# Changing a minibinder one residue at a time

The target is the polymerase beta nucleotidyltransferase domain-containing protein from Nitrosomonas marina.

Target sequence: MTSQLTAITNEVRARLPDLLALYLFDTHAADNEALSPGNIELAVLMDRNMDTVELSNLKQCLGNRFGREIVVVDLRSVGIVLQYRIITTGRRIWTRDAQAAIYESIILSEKSEFNMLRQDLLTGIEWKNSVYGR

Starting binder sequence: DEEKKEALALILKVLEDVEDIAIKAREYSKNEPAQKKLKSYAKAFYRALRDLLKSPKPDSSDVKEFISDFPSAYLPSENSDYFLPLAKKIKKR

Predicted structure:
């Protein structure tokens, strides 16, 4: 298990020399009873957004090399909900230097502030009872 | 009841879009003053919506009107290009 993740990490680094960090995550672990799909889900962090062709090529190469479905997302370009989930519940399996930790810290700090605003707003919504129970 | 469900779904979508744009302001612009303006605009939106929803009798039409009008009411006249992604998302709703 560790050797396969190391092999995947080495392949990603070889194909993306500008890689800042690589994350392993599970989109379903937080939503339900921790069922894992049979695929591997990776997030890459670059000092730029990846274009869709770059991302597609990486996904195909990893799938072919390792003989399984590999989901690859660009951490910088995914929506904030998935981004936050990857940072908080995922595992950073490789990092080049402190830049990824700095990026994470900025996102966590901003998300915490907006979570407080969101929580205050949602506690005042009478409509939640109507949506849930009626 | 269907109108309340629709309004709540709109609120949740708009909050997610506003949050996404504000937190990722550095991805949309390298202009630091514009990044700060985007974040301030997003926080103002949250607070104004919170205040509307804490009033005694908001209804779904009040919420939809607020969401539709907020870019006009709070968007600075200059630097509108930095707010354009948010305004487009709100108008589509």
């Amino acid at each position: 298990m560790t050797s396969q993740l190391t092999a995947i990490t080495n392949e990603v680094r070889a194909r993306l020399p500008d890689l800042l960090a690589l994350y392993l995550f599970d989109t379903h672990a937080a939503d339900n009873e921790a069922l894992s799909p049979g695929n591997i889900e990776l997030a890459v962090l670059m000092d730029r957004n990846m274009d869709t062709v770059e991302l597609s090529n990486l996904k195909q190469c990893l799938g072919n090399r390792f003989g399984r479905e590999i989901v690859v997302v660009d951490l910088r370009s995914v929506g904030i909900v998935l981004q936050y989930r990857i940072i908080t519940t995922g595992r950073r399996i490789w990092t080049r230097d402190a830049q990824a930790a700095i990026y994470e810290s900025i996102i966590l700090s901003e998300k915490s502030e907006f979570n407080m605003l969101r929580q205050d707003l949602l506690t005042g919504i009478e409509w939640k009872n109507s949506v849930y129970g009626r | 009841d269907e109108e309340k469900k629709e309004a709540l779904a709109l609120i949740l979508k708009v909050l997610e879009d506003v949050e996404d744009i504000a937190i990722k302001a550095r991805e949309y612009s390298k202009n630091e003053p514009a990044q700060k303006k985007l974040k301030s605009y997003a926080k103002a939106f949250y607070r104004a919506l919170r205040d509307l929803l804490k009033s005694p009798k908001p209804d779904s039409s009040d919420v939809k009107e607020f969401i539709s009008d907020f870019p006009s009411a709070y968007l600075p006249s200059e630097n509108s290009d930095y707010f354009l992604p948010l305004a487009k998302k709100i108008k589509k709703r």

Every structure and outcome here is a computer prediction about the interface, and none is a laboratory measurement.

## Step 1: A42L

A42, in the binder's second helix, rests against the target's F114. What happens when A42L puts a larger hydrophobic side chain beside that ring?

Result: The design ranks lower, and the starting sequence remains the incumbent. The prediction no longer places the binder with confidence, so there are no new contacts to read. Perhaps the space beside F114 fits a methyl group but not a leucine.

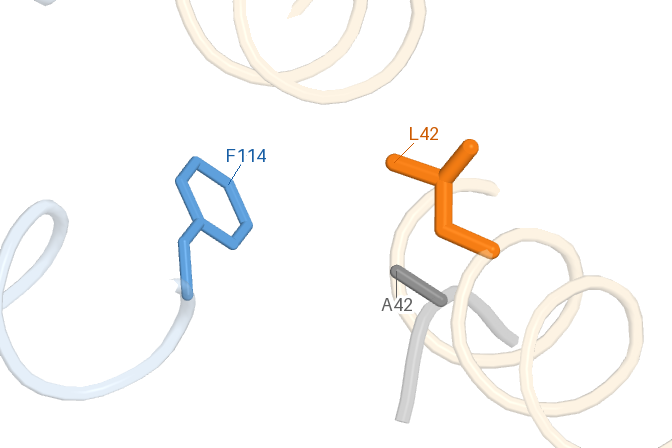
A42L beside target F114, with the old side chain in gray, the new one in orange and the target in blue. In every panel, a dashed line is a polar contact in that particular model; the description keeps to bonds found in a majority of the models.

## Step 2: E19L

E19, in the binder's first helix, lies against target K111 and F114 and forms a salt bridge with K111. How does E19L, which trades charge for hydrocarbon, fare?

Result: It comes out far behind in the prediction and is dropped. No dependable binding arrangement emerges. Leucine could suit an aromatic neighbor but cannot pair with lysine, which suggests that the charge matters.

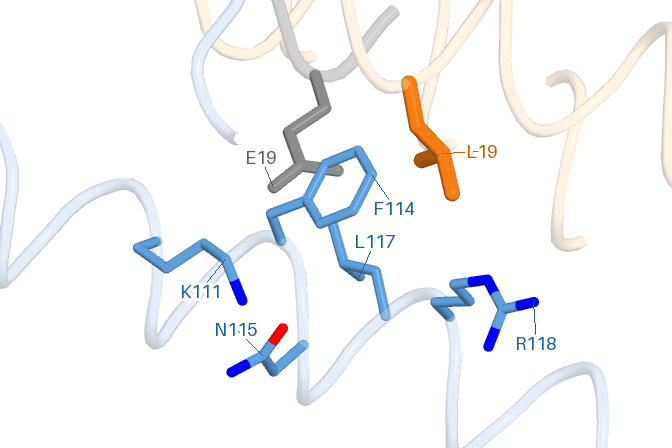
E19L with target K111, F114, N115, L117 and R118.

## Step 3: K54H

The binder's K54, in helix 2, has no consistent contact with the target. Does K54H make a difference?

Result: This design ranks higher and becomes the incumbent. H54 hydrogen bonds to the backbone of target L121 and T123, where a helix gives way to a loop. The shorter, less flexible histidine probably holds a polar group in position more readily than lysine does.

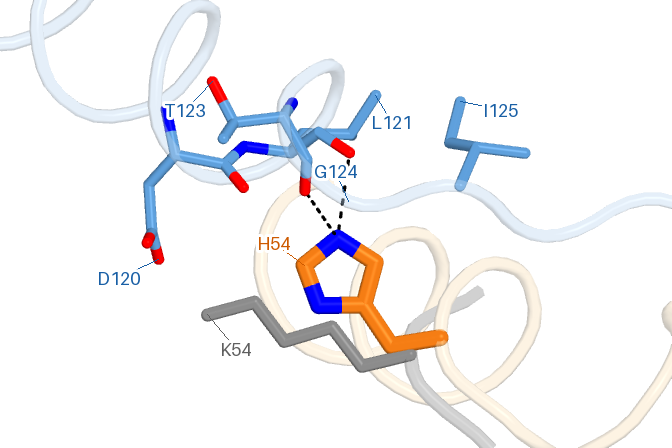
K54H with target D120, L121, T123, G124 and I125.

## Step 4: Y28E

Y28, in binder helix 1, also lacks a regular partner on the target. What follows when Y28E replaces its ring with an acid?

Result: The variant ranks far lower, so tyrosine stays. The binder's placement becomes uncertain, and the contacts do not explain why. A residue without a visible partner is not necessarily free to change.

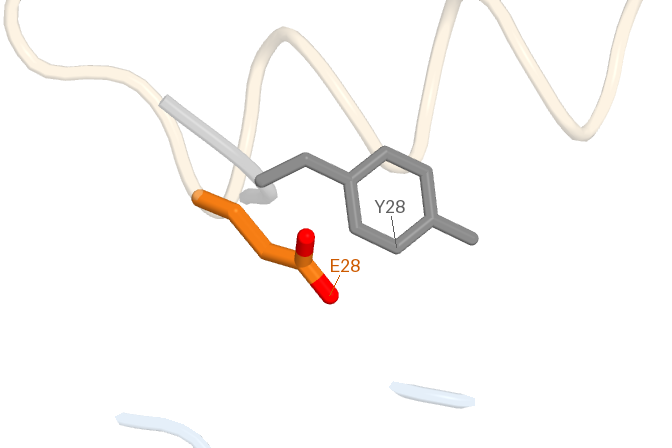
Y28E, with no target residue near enough to be drawn.

## Step 5: E27L

In binder helix 1, E27 touches target R76, forms a salt bridge with it and hydrogen bonds to target Y103. Where does E27L, whose side chain can make neither bond, leave the design?

Result: It comes out far ahead in the prediction, and E27L joins K54H in the incumbent. L27 settles against target Y103, I106 and I107. Nearby, binder R26 now meets target I106 and E110, and binder Y28 hydrogen bonds to the backbone of target R76. The likely reason is that leucine covers a hydrophobic patch and brings its neighbors into contact, outweighing the lost polar bonds.

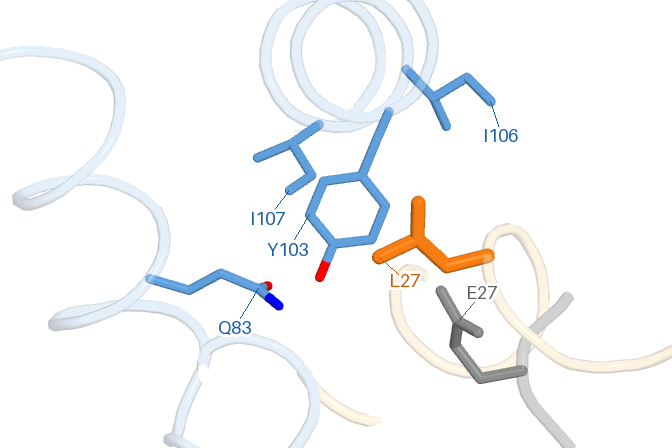
E27L with target Q83, Y103, I106 and I107, the old binder superimposed on the new pose.

## Step 6: L15F

L15, in binder helix 1, touches target R118 and L121. What does the aromatic ring of L15F do here?

Result: The change ranks lower and is set aside. F15 reaches target F114, L117 and R118 but leaves L121, as does binder L49, while binder L8 gains target W127. Uncovering part of L121 may cost more than the new contacts return.

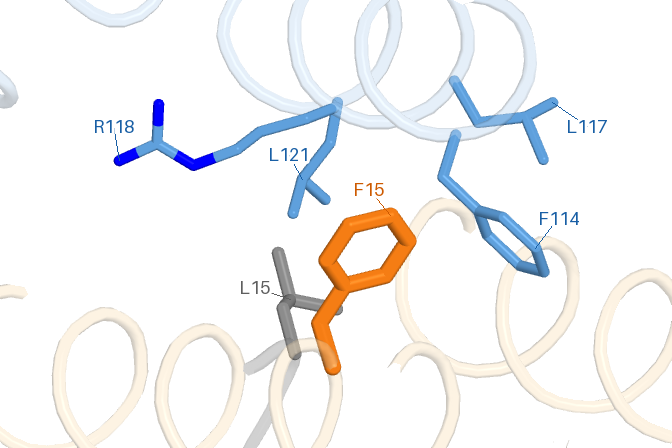
L15F among target F114, L117, R118 and L121.

## Step 7: L27F

Binder L27 sits on target Y103, I106 and I107. How does this patch receive the larger, flatter side chain of L27F?

Result: Phenylalanine comes out behind, and the incumbent keeps leucine. F27 touches the same residues, but binder Y28 loses the hydrogen bonds it has been making to target Q83 and Y103, along with its packing against Y103. New contacts appear from binder L8 to target V131 and from binder K43 to target L117. The ring may be nudging Y28 out of place.

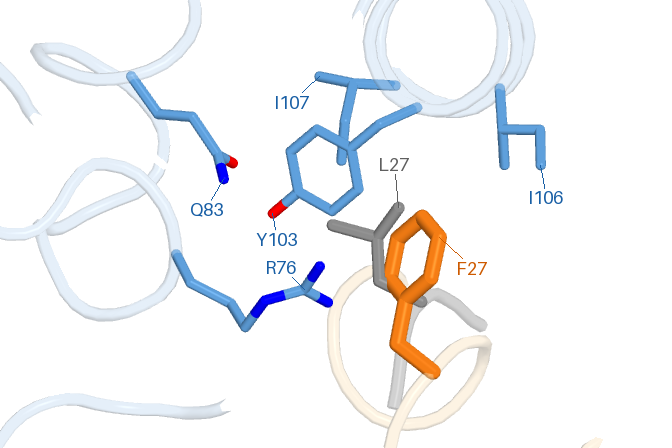
L27F with target R76, Q83, Y103, I106 and I107.

## Step 8: E19L

In the incumbent, binder E19 touches target K111 and F114 and forms salt bridges with both K111 and R118. How does E19L do with H54 and L27 present?

Result: It ranks far lower and is discarded, again without a reliable predicted arrangement. The gains elsewhere apparently cannot make up for removing an acid from between positive charges.

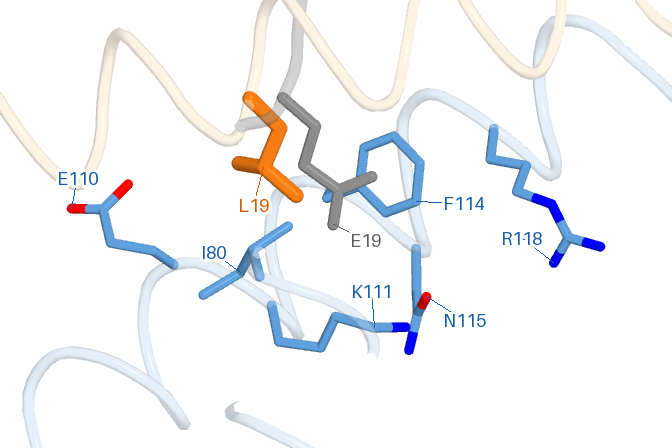
E19L with target I80, E110, K111, F114, N115 and R118.

## Step 9: R50Y

R50, in binder helix 2, lies along target D120 and L121. What comes of R50Y, which swaps a positive charge for an aromatic ring?

Result: The two designs rank about level, and R50 stays. Y50 touches the same residues, while binder L12 loses target L122 and binder K43 loses its packing against target E113. The arginine's charge seems dispensable here, perhaps because either side chain can cover this surface.

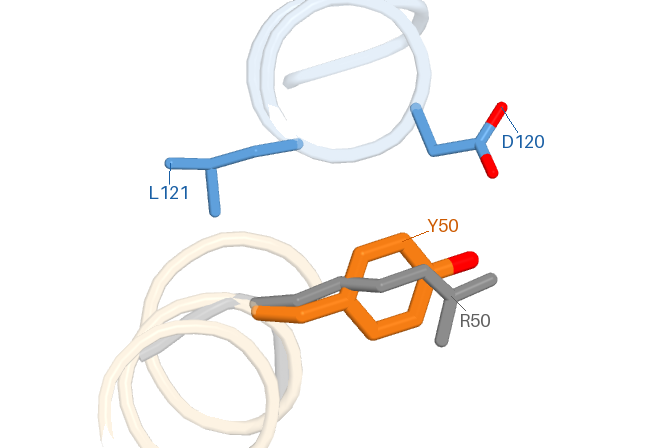
R50Y beside target D120 and L121.

## Step 10: Y46W

Y46, in binder helix 2, nestles among target F114, L117 and R118. How does the site respond to the double ring of Y46W?

Result: The prediction puts it far behind, and the incumbent stands. W46 keeps the same partners, and binder L15 loses contact with target R118. That small difference does not account for so large a fall, though the indole may simply be too bulky.

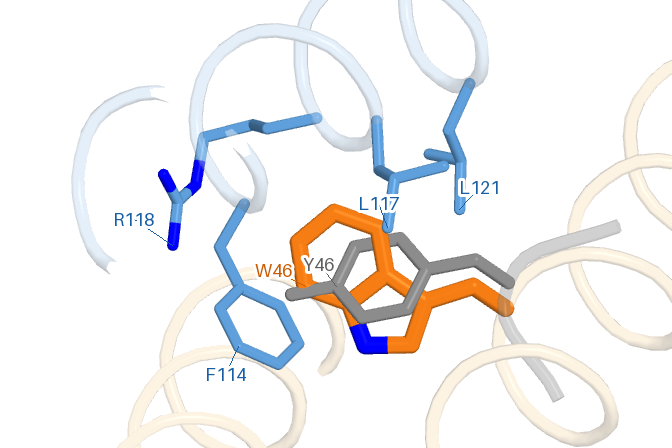
Y46W among target F114, L117, R118 and L121.

## Step 11: Y46F

Binder Y46 is still in place against target F114, L117 and R118. What if Y46F removes just its hydroxyl?

Result: Phenylalanine ranks higher, and the incumbent now carries E27L + Y46F + K54H. F46 holds the same partners, and binder K43 and R47 gain contact with target L117. K43 stops packing against target E113, and binder L15 leaves target R118. Since that last loss also occurs with tryptophan, it cannot explain the opposite outcomes. A compact, wholly nonpolar ring plausibly fits this site best.

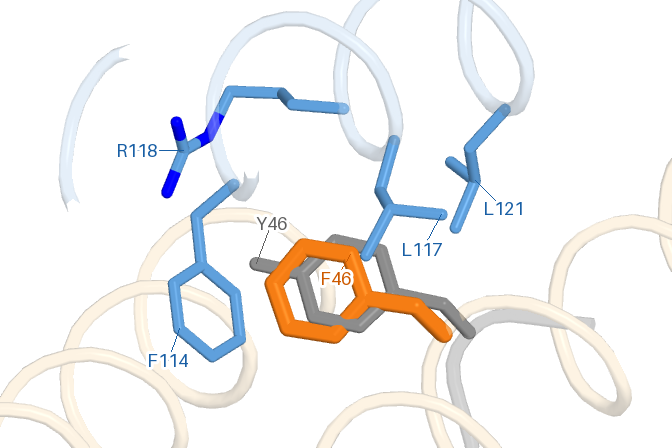
Y46F among target F114, L117, R118 and L121.

## Step 12: D20I

D20, in binder helix 1, touches target I80 and hydrogen bonds to its backbone. What happens when D20I sets one isoleucine against another?

Result: The design ranks far lower, so aspartate is retained. I20 still touches I80, but the hydrogen bond is gone, as is the one from binder K24 to the backbone of target V78. Binder E16 and E19 lose their packing against target V81 and K111, respectively, although binder R50 gains a salt bridge to target D120. Aspartate probably anchors this stretch by bonding to the backbone, which a hydrocarbon side chain cannot do.

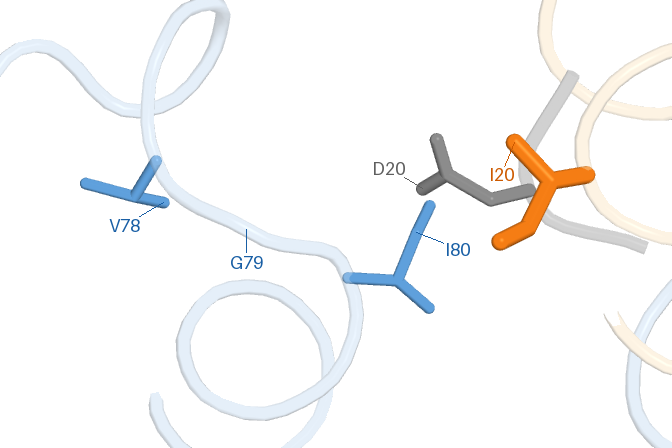
D20I beside target V78, G79 and I80.

## Step 13: E16D

E16, in binder helix 1, leans on target V81. Does it matter if E16D shortens the acid by one carbon?

Result: The ranking hardly moves, and the incumbent keeps E16. D16 still touches V81 and adds a salt bridge to target R118, which binder L15 also contacts again. Extra contacts need not improve a design, and here R118 may already be well served by binder E19.

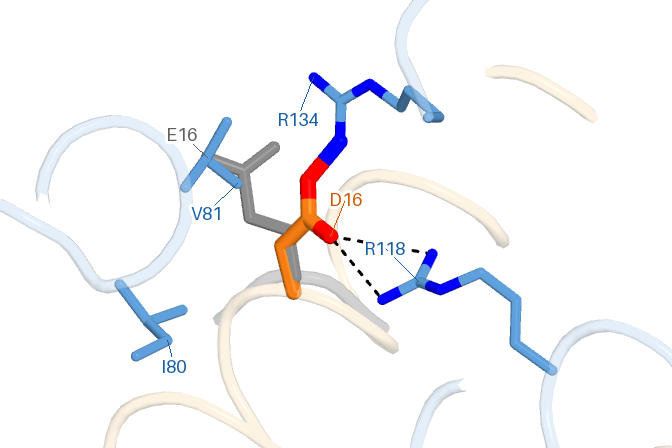
E16D with target I80, V81, R118 and R134.

## Step 14: L27K

Binder L27 covers target Y103, I106 and I107. How does L27K, with its long chain and positive tip, compare?

Result: Lysine comes out far behind and is not kept. K27 finds no lasting contact. Binder R26 leaves target I106 and E110, bonds with target D47 and ends up near the like charge of target R76, while binder I23 loses target K111. The hydrophobic patch likely disfavors a charged group, shifting this end of the helix.

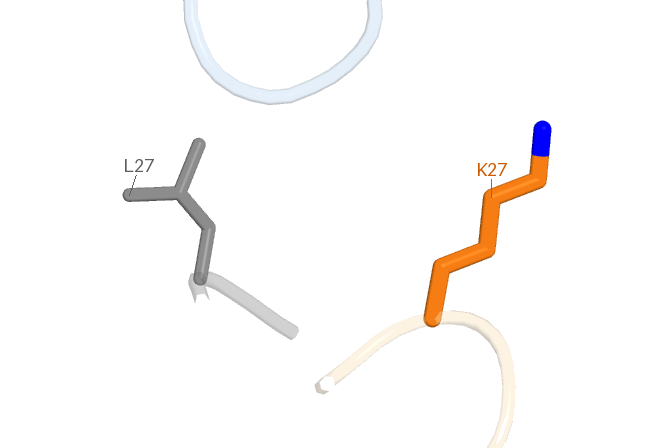
L27K, with the old binder superimposed on the new pose and no target residue near enough to be drawn.

## Step 15: E19L

Binder E19 still touches target K111 and F114 and pairs with the charges of K111 and R118. What does E19L do now that the binder has F46?

Result: Once more it ranks far lower, leaving the incumbent unchanged and the variant's placement unresolved. The same outcome in three backgrounds supports the inference that these positive residues need an acidic partner.

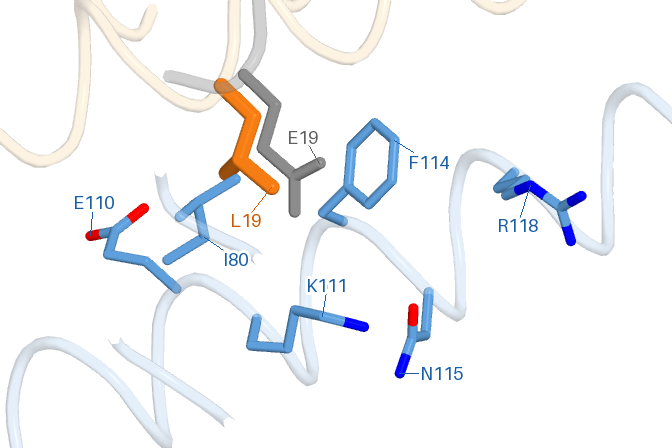
E19L with target I80, E110, K111, F114, N115 and R118.

## Step 16: D59M

D59 lies in a binder loop and has no persistent contact with the target. What is the effect of D59M, which puts a flexible nonpolar side chain there?

Result: It is roughly a tie, and D59 remains. M59 finds no regular partner either, so this position probably has little bearing on the interface.

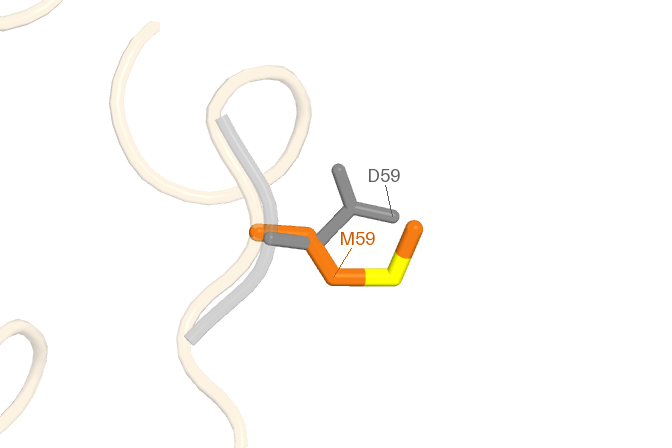
D59M, with no target residue near enough to be drawn.

## Step 17: L27F

Binder L27 continues to rest on target Y103, I106 and I107. How does L27F fare alongside F46?

Result: It comes out behind in the prediction, and leucine stays. F27 keeps the same partners. Binder Y28 now touches and hydrogen bonds to target N49 but loses its bond to target Q83, while binder I23 loses target K111 and binder R26 loses target E110. Both tests of L27F break the bond from Y28 to Q83, suggesting that the larger ring disturbs its neighbor.

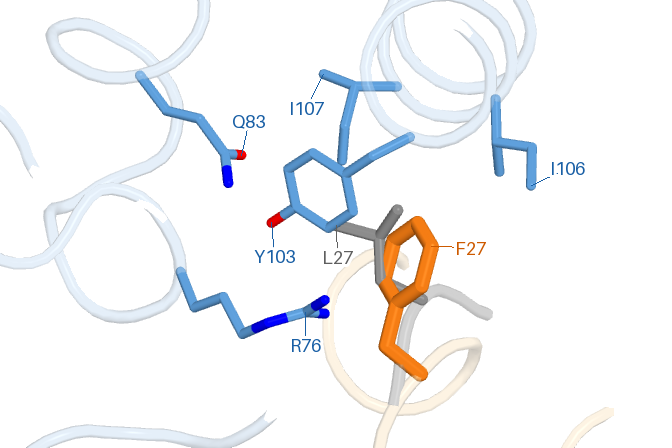
L27F with target R76, Q83, Y103, I106 and I107.

## The final design

The best design overall carries E27L + Y46F + K54H. It ranks far higher than the start, and its interface is predicted with confidence.

Final binder sequence: DEEKKEALALILKVLEDVEDIAIKARLYSKNEPAQKKLKSYAKAFFRALRDLLHSPKPDSSDVKEFISDFPSAYLPSENSDYFLPLAKKIKKR

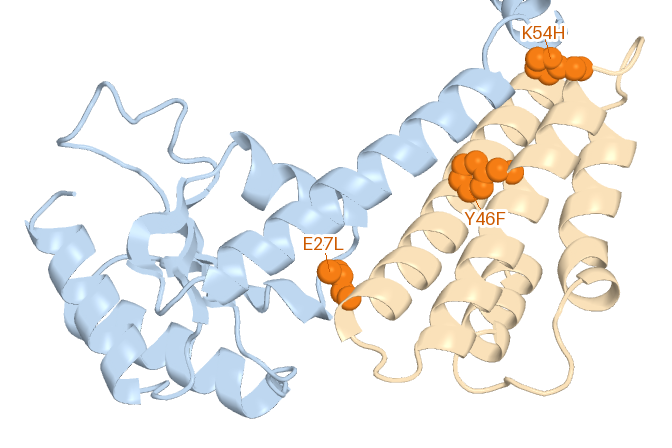
The whole final complex, with the target in pale blue, the binder in pale orange and the side chains of E27L + Y46F + K54H as orange spheres.

## What does this target want from a binder?

The predictions favor two helices presenting hydrophobic side chains of well-matched size. Binder position 27 does best with leucine against target Y103, I106 and I107, and position 46 with phenylalanine against target F114, L117 and R118. Binder A22, I23 and A42 also surround F114, while binder L15, L49 and L53 cover target L121. Target W127 meets binder I11, L53 and V63, among others, though no step tests those positions.

The predictions also favor specific polar groups: an acid at binder position 19 for target K111 and R118, aspartate at 20 for the backbone of target I80, and histidine at 54 for the backbone of target D120, L121 and T123. Tyrosine at binder position 28 is worth keeping, and in the final model it hydrogen bonds to target Q83, Y103 and the backbone of R76. Binder positions 16, 50 and 59 each tolerate the one alternative tried.

The changes to avoid, on this computed evidence, are hydrocarbon in place of the acids at binder positions 19 and 20, charge at 27, glutamate at 28, and extra bulk at 15, 27, 42 or 46.